# Redesigning a minibinder against a MarR-type domain, one swap at a time

The target is an HTH marR-type domain-containing protein from Pseudomonas.

Target sequence: MLDLKNTVAQRQAMQSFFFGYQAFTAKADEMLSRRGFSRVHQRILFFVAGSPGISHKELLEALGVTKQAANPPVRQLIEKDMLVVESDAEDKRKRKLRLTSHGAKLEQLLRREQVKLLQRAFDEAGEAAVEGWMKINQTLAGQERQRESSRKDGST

Starting binder, the first incumbent: SPRRATFSEFVRSVRRAFEYFDYIFYSDDGDDDNDDFYESLLEDASDYREAGQPEYAQVYLDLARAVKRGDIARFRRILRLLESQ

A model of the two together, with the target as the first chain:
Amino acid sequence: MLDLKNTVAQRQAMQSFFFGYQAFTAKADEMLSRRGFSRVHQRILFFVAGSPGISHKELLEALGVTKQAANPPVRQLIEKDMLVVESDAEDKRKRKLRLTSHGAKLEQLLRREQVKLLQRAFDEAGEAAVEGWMKINQTLAGQERQRESSRKDGST
Amino acid sequence: SPRRATFSEFVRSVRRAFEYFDYIFYSDDGDDDNDDFYESLLEDASDYREAGQPEYAQVYLDLARAVKRGDIARFRRILRLLESQ
Repeated sequence: MLDLKNTVAQRQAMQSFFFGYQAFTAKADEMLSRRGFSRVHQRILFFVAGSPGISHKELLEALGVTKQAANPPVRQLIEKDMLVVESDAEDKRKRKLRLTSHGAKLEQLLRREQVKLLQRAFDEAGEAAVEGWMKINQTLAGQERQRESSRKDGST
Repeated sequence: SPRRATFSEFVRSVRRAFEYFDYIFYSDDGDDDNDDFYESLLEDASDYREAGQPEYAQVYLDLARAVKRGDIARFRRILRLLESQ
């Protein structure tokens, strides 16, 4: 029965989201920092792992960032042998990204730590809470996709 | 880094720099001038000079010039010459 009409409820909802995310990223942030990487590097590894052969345009869309924000960390990951660039077999003028074995190992290590946290929270919260959490996050993600589509159409 | 690179390590670093340039070159339609990448190559040249490897530093200066001009063919040609050794 959380009603966002008063300041206490508003702060509780926002703090719950903020601190949950902070806990979600804490261990991965430590692991990344030791390697000279940041959250954007992990996000790149994550999306490339989930979509081997992802194009530059597709990666930018998944990250929701500008080229200027994404290009330096992409370069760093190539430089550190976490990513490899491939020509498309069907179109030699296209380039796509794949994880190296080192990149895949790092992505798996980071993902395993975050999945451990999620799984423990899911087990404690129960199925109904997990379904609600998924629905809320999918709703928020859908609103952001709509805002980005309107912004691009309106600015072009 | 003050540590000297082996030739194999040097060539590998140039190949990875080419992979990045190639990726951006074919993914960008000429929007940016690659200032950040250009500057990073200059820093690499400085690092090789400080490590006592001015010949590798000079290659990185040539690579930086190719990036500044958008000359991927020249960058690739430099890499191919190194790989033929």

Every structure and every binding effect described here is computed from structural models; none has been measured.

## Tyr20→Thr + Tyr23→Asn + Asp28→Gln

Tyr20→Thr + Tyr23→Asn + Asp28→Gln, applied to this binder, is predicted to yield a much looser binder of the target. In the incumbent, Tyr20 and Tyr23 sit on the binder's first helix. Tyr20 lies against target residues Asn71, Arg75 and Ile78, while Tyr23 covers His56, Val74, Val85 and Leu97. Asp28, in the loop that follows, has no steady partner. In the mutant, none of the three new side chains can be placed reliably. Two large aromatic rings give way to small polar groups, which probably costs much of the contact surface, though the swaps are not separated. The starting design remains the incumbent.

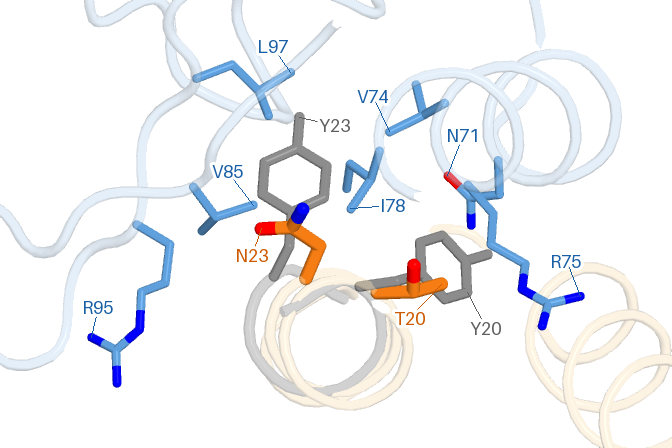
Tyr20→Thr and Tyr23→Asn laid onto the earlier pose, with old side chains gray, new ones orange and target residues, including Asn71, Arg75, Val85 and Leu97, blue. These views use one predicted model apiece and draw its polar contacts as dashes; a bond that most other predictions lack is treated as absent in the text.

## Asp28→Gly

Note on Asp28→Gly: binding is predicted to stay put. Asp28 has no steady target contact in the incumbent, and neither does the glycine that replaces it. The one change is nearby, where the binder's Asp31 loses its contact with the target's Lys67. A residue that touches nothing probably has little to lose. The swap is not carried forward.

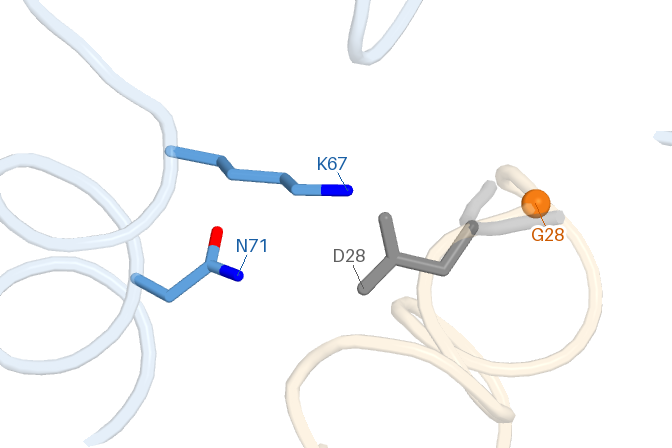
Asp28→Gly in the binder's loop, with target residues Lys67 and Asn71.

## Ile24→Leu

Put simply, Ile24→Leu is expected to make this binder stick to the target just as before. Ile24, on helix 1, only grazes the target's His56 and Asn71, and leucine does the same. Around it, Tyr20 gains a hydrogen bond to the backbone of Asn71, Tyr23 one to His56, and Asp28 one to Ser55, yet the prediction does not move. Isoleucine and leucine are equal in size and equally greasy, which likely explains the even exchange. The incumbent keeps its isoleucine.

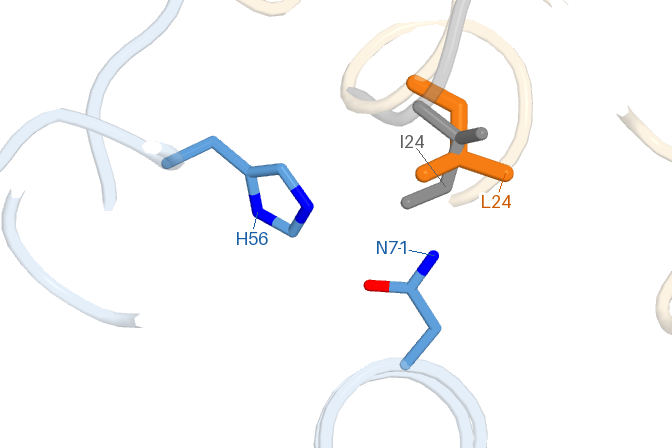
Ile24→Leu on helix 1, with target residues His56 and Asn71.

## Arg16→Asn + Ile24→Leu + Asp31→Glu

Status of Arg16→Asn + Ile24→Leu + Asp31→Glu: affinity is predicted to be diminished versus the incumbent. Arg16, near the start of the interface on helix 1, lies along the target's Ile78, Glu79 and Asp81 and forms a salt bridge with Asp81. Asn16 keeps only Glu79, touching it and hydrogen bonding to its backbone. In the loop, Glu31 makes a fainter contact with Lys67 than Asp31 did. Small gains elsewhere, Glu19 against Ile78 and a Tyr23 hydrogen bond to His56, do not rescue the mutant. Ile24→Leu is neutral alone, so the loss of Arg16's positive charge is a reasonable suspect, but Asp31→Glu is not ruled out. Nothing is carried forward.

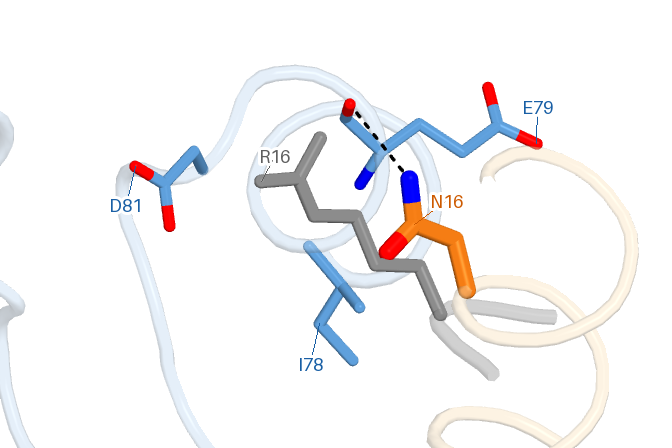
Arg16→Asn on helix 1, with target residues Ile78, Glu79 and Asp81.

## Tyr20→Ser + Tyr23→Phe

Tyr20→Ser + Tyr23→Phe, applied to this binder, is predicted to yield a far looser binder of the target. The same two helix 1 tyrosines change, and again neither replacement settles into a dependable position. Phenylalanine keeps the aromatic ring at 23, whereas serine removes nearly all the bulk at 20. That makes the lost bulk at 20 the likelier cause, although the pair is never split. The incumbent stands.

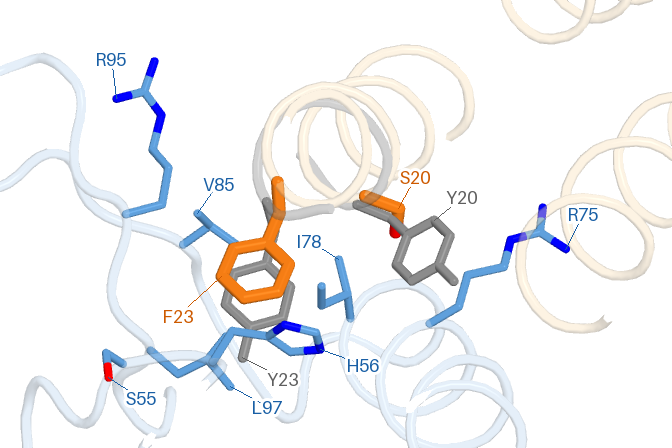
Tyr20→Ser and Tyr23→Phe laid onto the earlier pose, with target residues including His56, Arg75, Ile78, Val85 and Leu97.

## Phe18→Tyr + Glu19→Gln

Note on Phe18→Tyr + Glu19→Gln: binding is predicted to go up. Phe18 has no steady target contact, and Tyr18 has none either. Glu19 rests against the target's Val85, and Gln19 stays there. Tyr20 also picks up contact with Val74. Gln19 no longer places a negative charge against a greasy valine, a plausible source of the gain, but the two swaps are not tested apart. Both are carried forward, and this mutant becomes the incumbent.

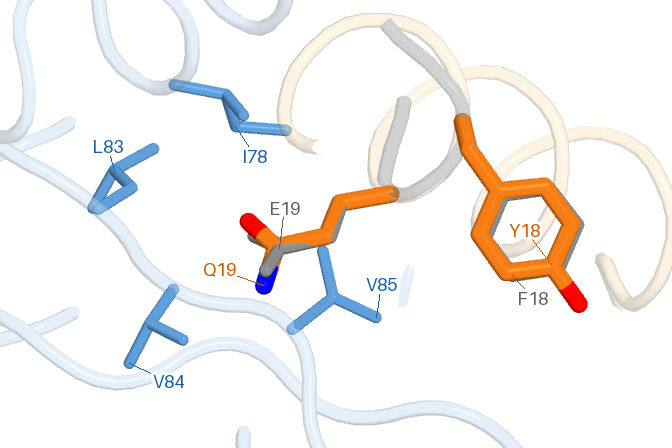
Phe18→Tyr and Glu19→Gln on helix 1, with target residues Ile78, Leu83, Val84 and Val85.

## Arg16→Asn + Ile24→Asn + Tyr26→Trp

Put simply, Arg16→Asn + Ile24→Asn + Tyr26→Trp is predicted to make this binder stick to the target less tightly. Asn16 hydrogen bonds to Asp81 and to the backbone of Ile78 and Glu79, and still touches Ile78, but the salt bridge with Asp81 is gone. Asn24 trades Ile24's contact with His56 for a hydrogen bond to Asn71. Trp26 keeps Tyr26's place against Arg93 and Arg95. Tyr23 gains a hydrogen bond to His56, while Tyr20 loses Val74. Losing the charge at 16 and the greasy side chain at 24 may both contribute; the mutant cannot apportion blame. The incumbent is unchanged.

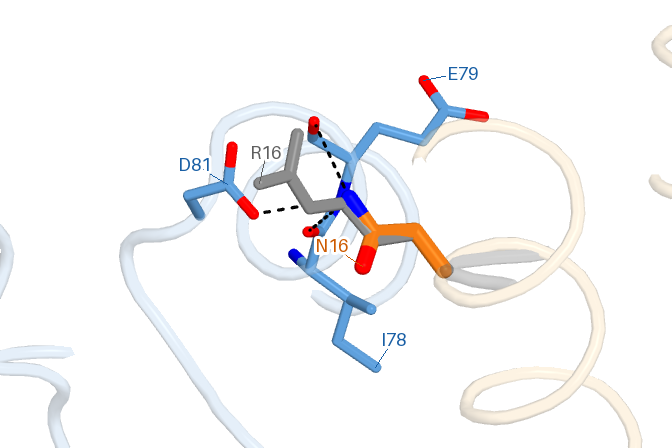
Arg16→Asn on helix 1, with target residues Ile78, Glu79 and Asp81.

## Tyr23→Leu + Asp29→Gly + Asp31→Ser

Status of Tyr23→Leu + Asp29→Gly + Asp31→Ser: affinity is predicted to be retained from the incumbent. Leu23 still covers His56, Val85 and Leu97, giving up only Val74. In the loop, Gly29 loses the salt bridge that Asp29 makes with Lys67, and Ser31 loses Asp31's faint contact with the same lysine. Ile24 also leaves His56. Leucine is greasy enough to hold most of the site at 23, which may help offset the lost loop charges. None of the three swaps is kept.

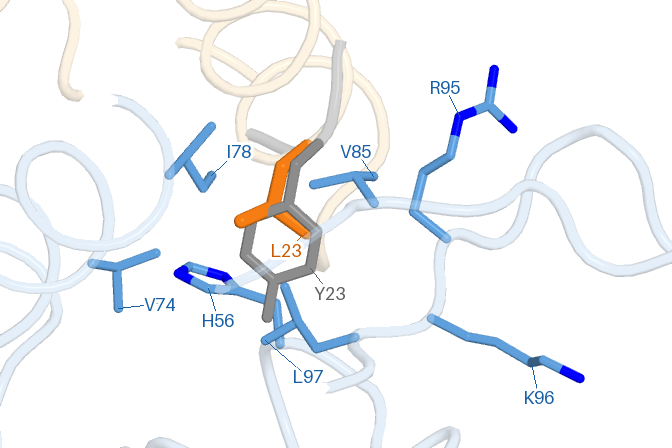
Tyr23→Leu on helix 1, with target residues including His56, Val74, Val85 and Leu97.

## Tyr20→Met + Ile24→Trp + Ser27→His

Tyr20→Met + Ile24→Trp + Ser27→His, applied to this binder, is predicted to yield a much looser binder of the target. In the incumbent, Tyr20 reaches Asn71, Val74, Arg75 and Ile78, while Ile24 and Ser27 both rest on His56. All three replacements lack a trustworthy placement. Tryptophan and histidine are far bulkier than the residues they replace, so crowding near His56 is possible, as is the loss of Tyr20's ring. The incumbent holds.

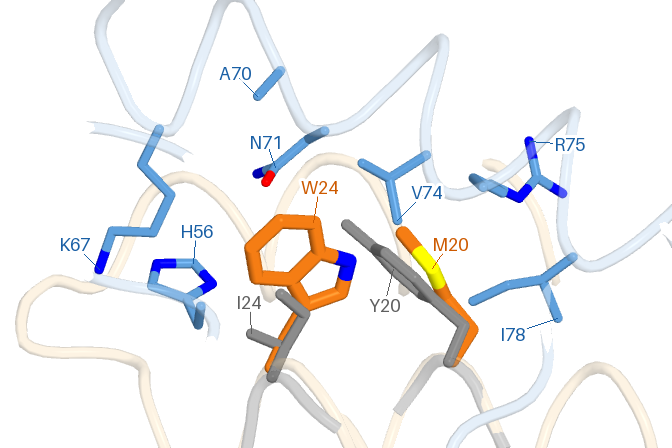
Tyr20→Met and Ile24→Trp on helix 1, with target residues including His56, Asn71, Val74, Arg75 and Ile78.

## Tyr26→Asp

Note on Tyr26→Asp: binding is predicted to go down. Tyr26, toward the end of helix 1, lies against the target's Arg93 and Arg95. Asp26 meets neither and only brushes Lys67. Tyr23 gains contact with Ser55 and hydrogen bonds to the backbone of Ile54 and Ser55, while Ser27 loses His56 and Asp44 moves away from the like-charged Glu79. This swap stands alone, so the loss belongs to it, probably because aspartate is too small to replace the ring's contacts. Tyr26 stays.

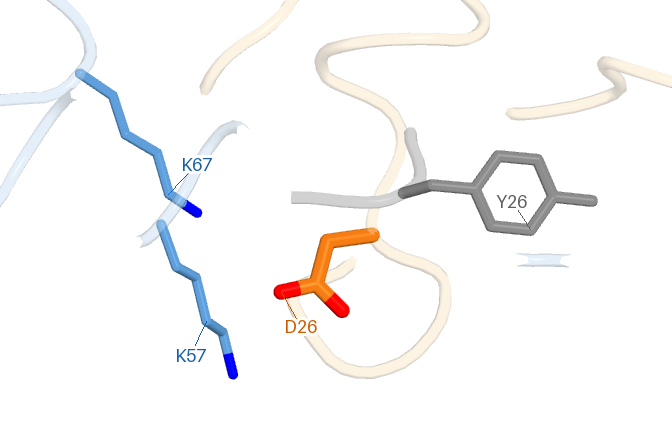
Tyr26→Asp, with the old binder laid onto the new pose and target residues Lys57 and Lys67.

## Gln19→Met

Put simply, Gln19→Met is predicted to make this binder stick to the target just as before. Met19 reaches Ile78 and Val84 as well as the Val85 that Gln19 already touches. Meanwhile, Ile24 loses His56. Methionine suits these greasy neighbors, but the lost contact may cancel the benefit. The incumbent keeps Gln19.

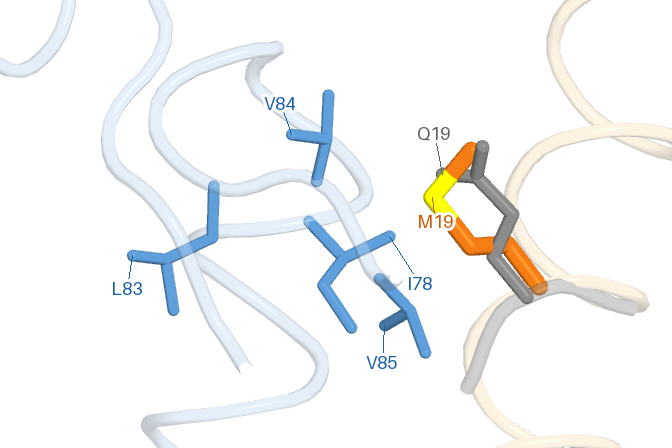
Gln19→Met on helix 1, with target residues Ile78, Leu83, Val84 and Val85.

## Arg16→His + Tyr20→His

Status of Arg16→His + Tyr20→His: affinity is predicted to be greatly diminished versus the incumbent. Arg16 brings its salt bridge with Asp81 and a hydrogen bond to the backbone of Glu79; Tyr20 brings its broad contact with Asn71, Val74, Arg75 and Ile78. Neither histidine finds a convincing position. Histidine is smaller than both residues and usually carries less positive charge than arginine, a likely handicap at each site. The incumbent remains.

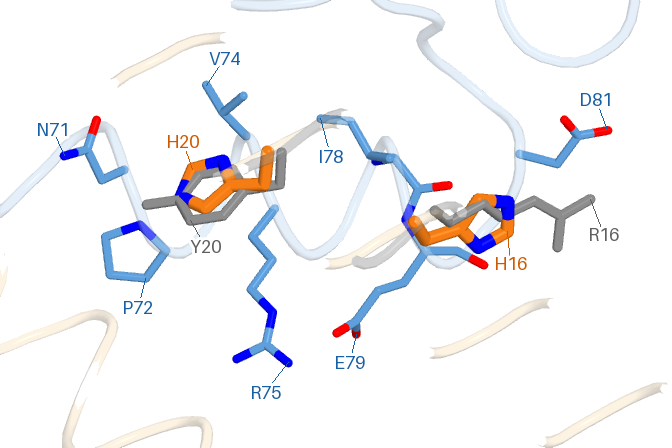
Arg16→His and Tyr20→His on helix 1, with target residues including Asn71, Arg75, Ile78, Glu79 and Asp81.

## Arg16→Tyr + Tyr20→Ser + Asp22→Asn

Arg16→Tyr + Tyr20→Ser + Asp22→Asn, applied to this binder, is predicted to yield a far looser binder of the target. Besides the roles of Arg16 and Tyr20, this mutant gives up Asp22's salt bridge with the target's Arg95. No replacement can be positioned with confidence. Two charges and one large ring disappear together, so the damage is unsurprising but cannot be assigned to one swap. Nothing carries over.

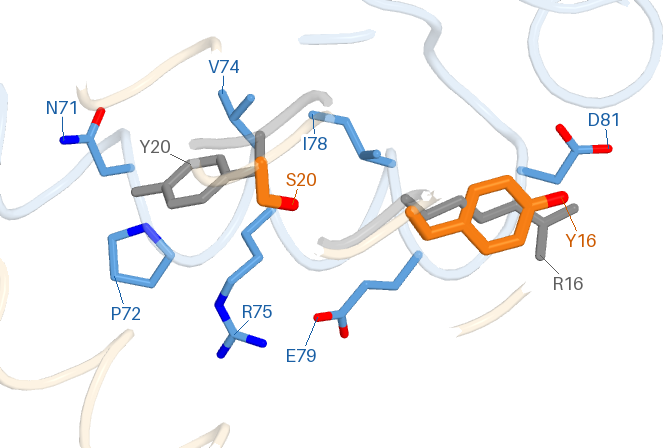
Arg16→Tyr and Tyr20→Ser on helix 1, with target residues including Asn71, Arg75, Ile78, Glu79 and Asp81.

## Gln19→Met + Asp22→Ser + Ser40→Val

Note on Gln19→Met + Asp22→Ser + Ser40→Val: binding is predicted to go up. Met19 again spreads over Ile78, Val84 and Val85. Ser22 replaces the salt bridge to Arg95 with a hydrogen bond and keeps touching it. On helix 2, Val40 rests firmly against Arg75, which Ser40 only skims. Some contacts vanish: Arg16's hydrogen bond to the Glu79 backbone, Tyr20 with Val74, and Ile24 with His56. Since Gln19→Met is neutral alone, the gain probably needs one or both of the other swaps. All three are carried forward in the new incumbent.

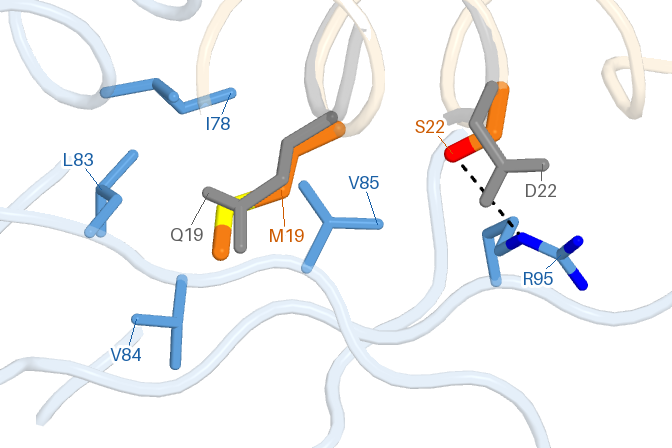
Gln19→Met and Asp22→Ser on helix 1, with target residues Ile78, Leu83, Val84, Val85 and Arg95.

## Tyr23→Leu

Put simply, Tyr23→Leu is predicted to make this binder stick to the target more tightly. Leu23 keeps His56, Val85 and Leu97 and loses Val74, just as it does alongside the loop swaps. The contacts therefore do not explain the gain. The swap is carried forward, and the incumbent now has Leu23.

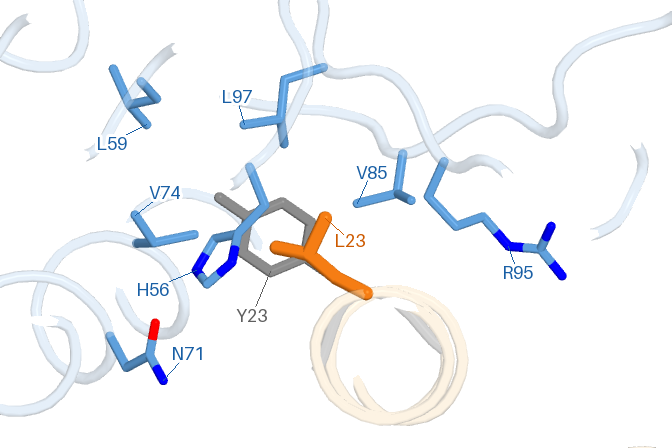
Tyr23→Leu on helix 1, with target residues including His56, Val74, Val85 and Leu97.

## Leu81→Arg

Status of Leu81→Arg: affinity is predicted to be retained from the incumbent. Leu81, on helix 4, has no steady target contact, and Arg81 makes none. Its added positive charge probably sits too far from the target to matter. Leu81 stays.

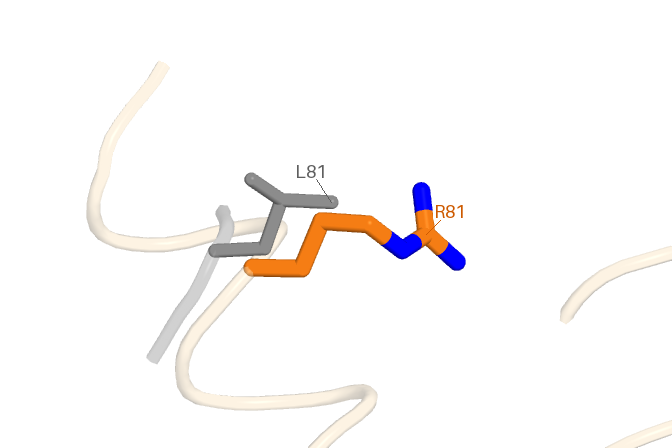
Leu81→Arg on helix 4, with no target residue close enough to be drawn.

## The resulting design

The overall best is the incumbent with Leu23. Relative to the start it carries Phe18→Tyr, Glu19→Met, Asp22→Ser, Tyr23→Leu and Ser40→Val, and its predicted improvement over the start is large.

Best design: SPRRATFSEFVRSVRRAYMYFSLIFYSDDGDDDNDDFYEVLLEDASDYREAGQPEYAQVYLDLARAVKRGDIARFRRILRLLESQ

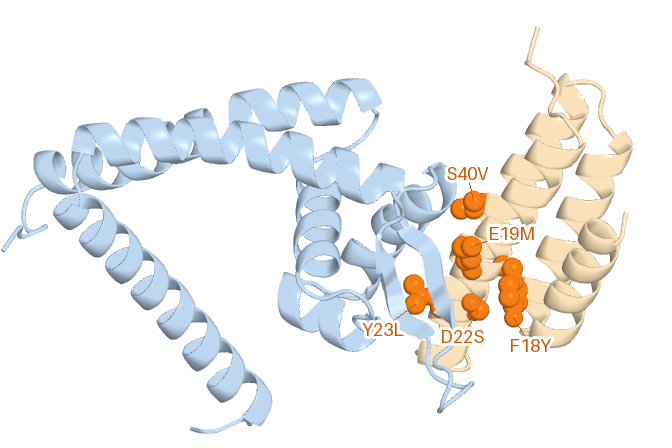
The whole complex, with the target pale blue, the binder pale orange and the side chains that differ from the start shown as orange spheres.

## What this target wants from a binder

The predictions favor a first helix that carries most of the interface. Position 20 wants tyrosine against Asn71, Arg75 and Ile78: threonine, serine, methionine and histidine all appear in mutants with large predicted losses, though always beside other swaps. Position 16 favors arginine, facing Asp81; asparagine, histidine and tyrosine all accompany losses, again never alone.

Position 19 favors an uncharged side chain, with methionine best matched to Ile78, Val84 and Val85. Position 23 favors leucine against His56, Val85 and Leu97. Position 26 needs an aromatic ring by Arg93 and Arg95, and aspartate there is the clearest single swap to avoid. Serine at 22 and valine at 40 belong to an improved combination, but their separate shares are unknown.

At 24, isoleucine and leucine look interchangeable, while asparagine and tryptophan occur only in weaker mutants. The loop facing Lys67 seems tolerant, and positions without target contact, such as 28 and 81, offer little to gain in the swaps tried.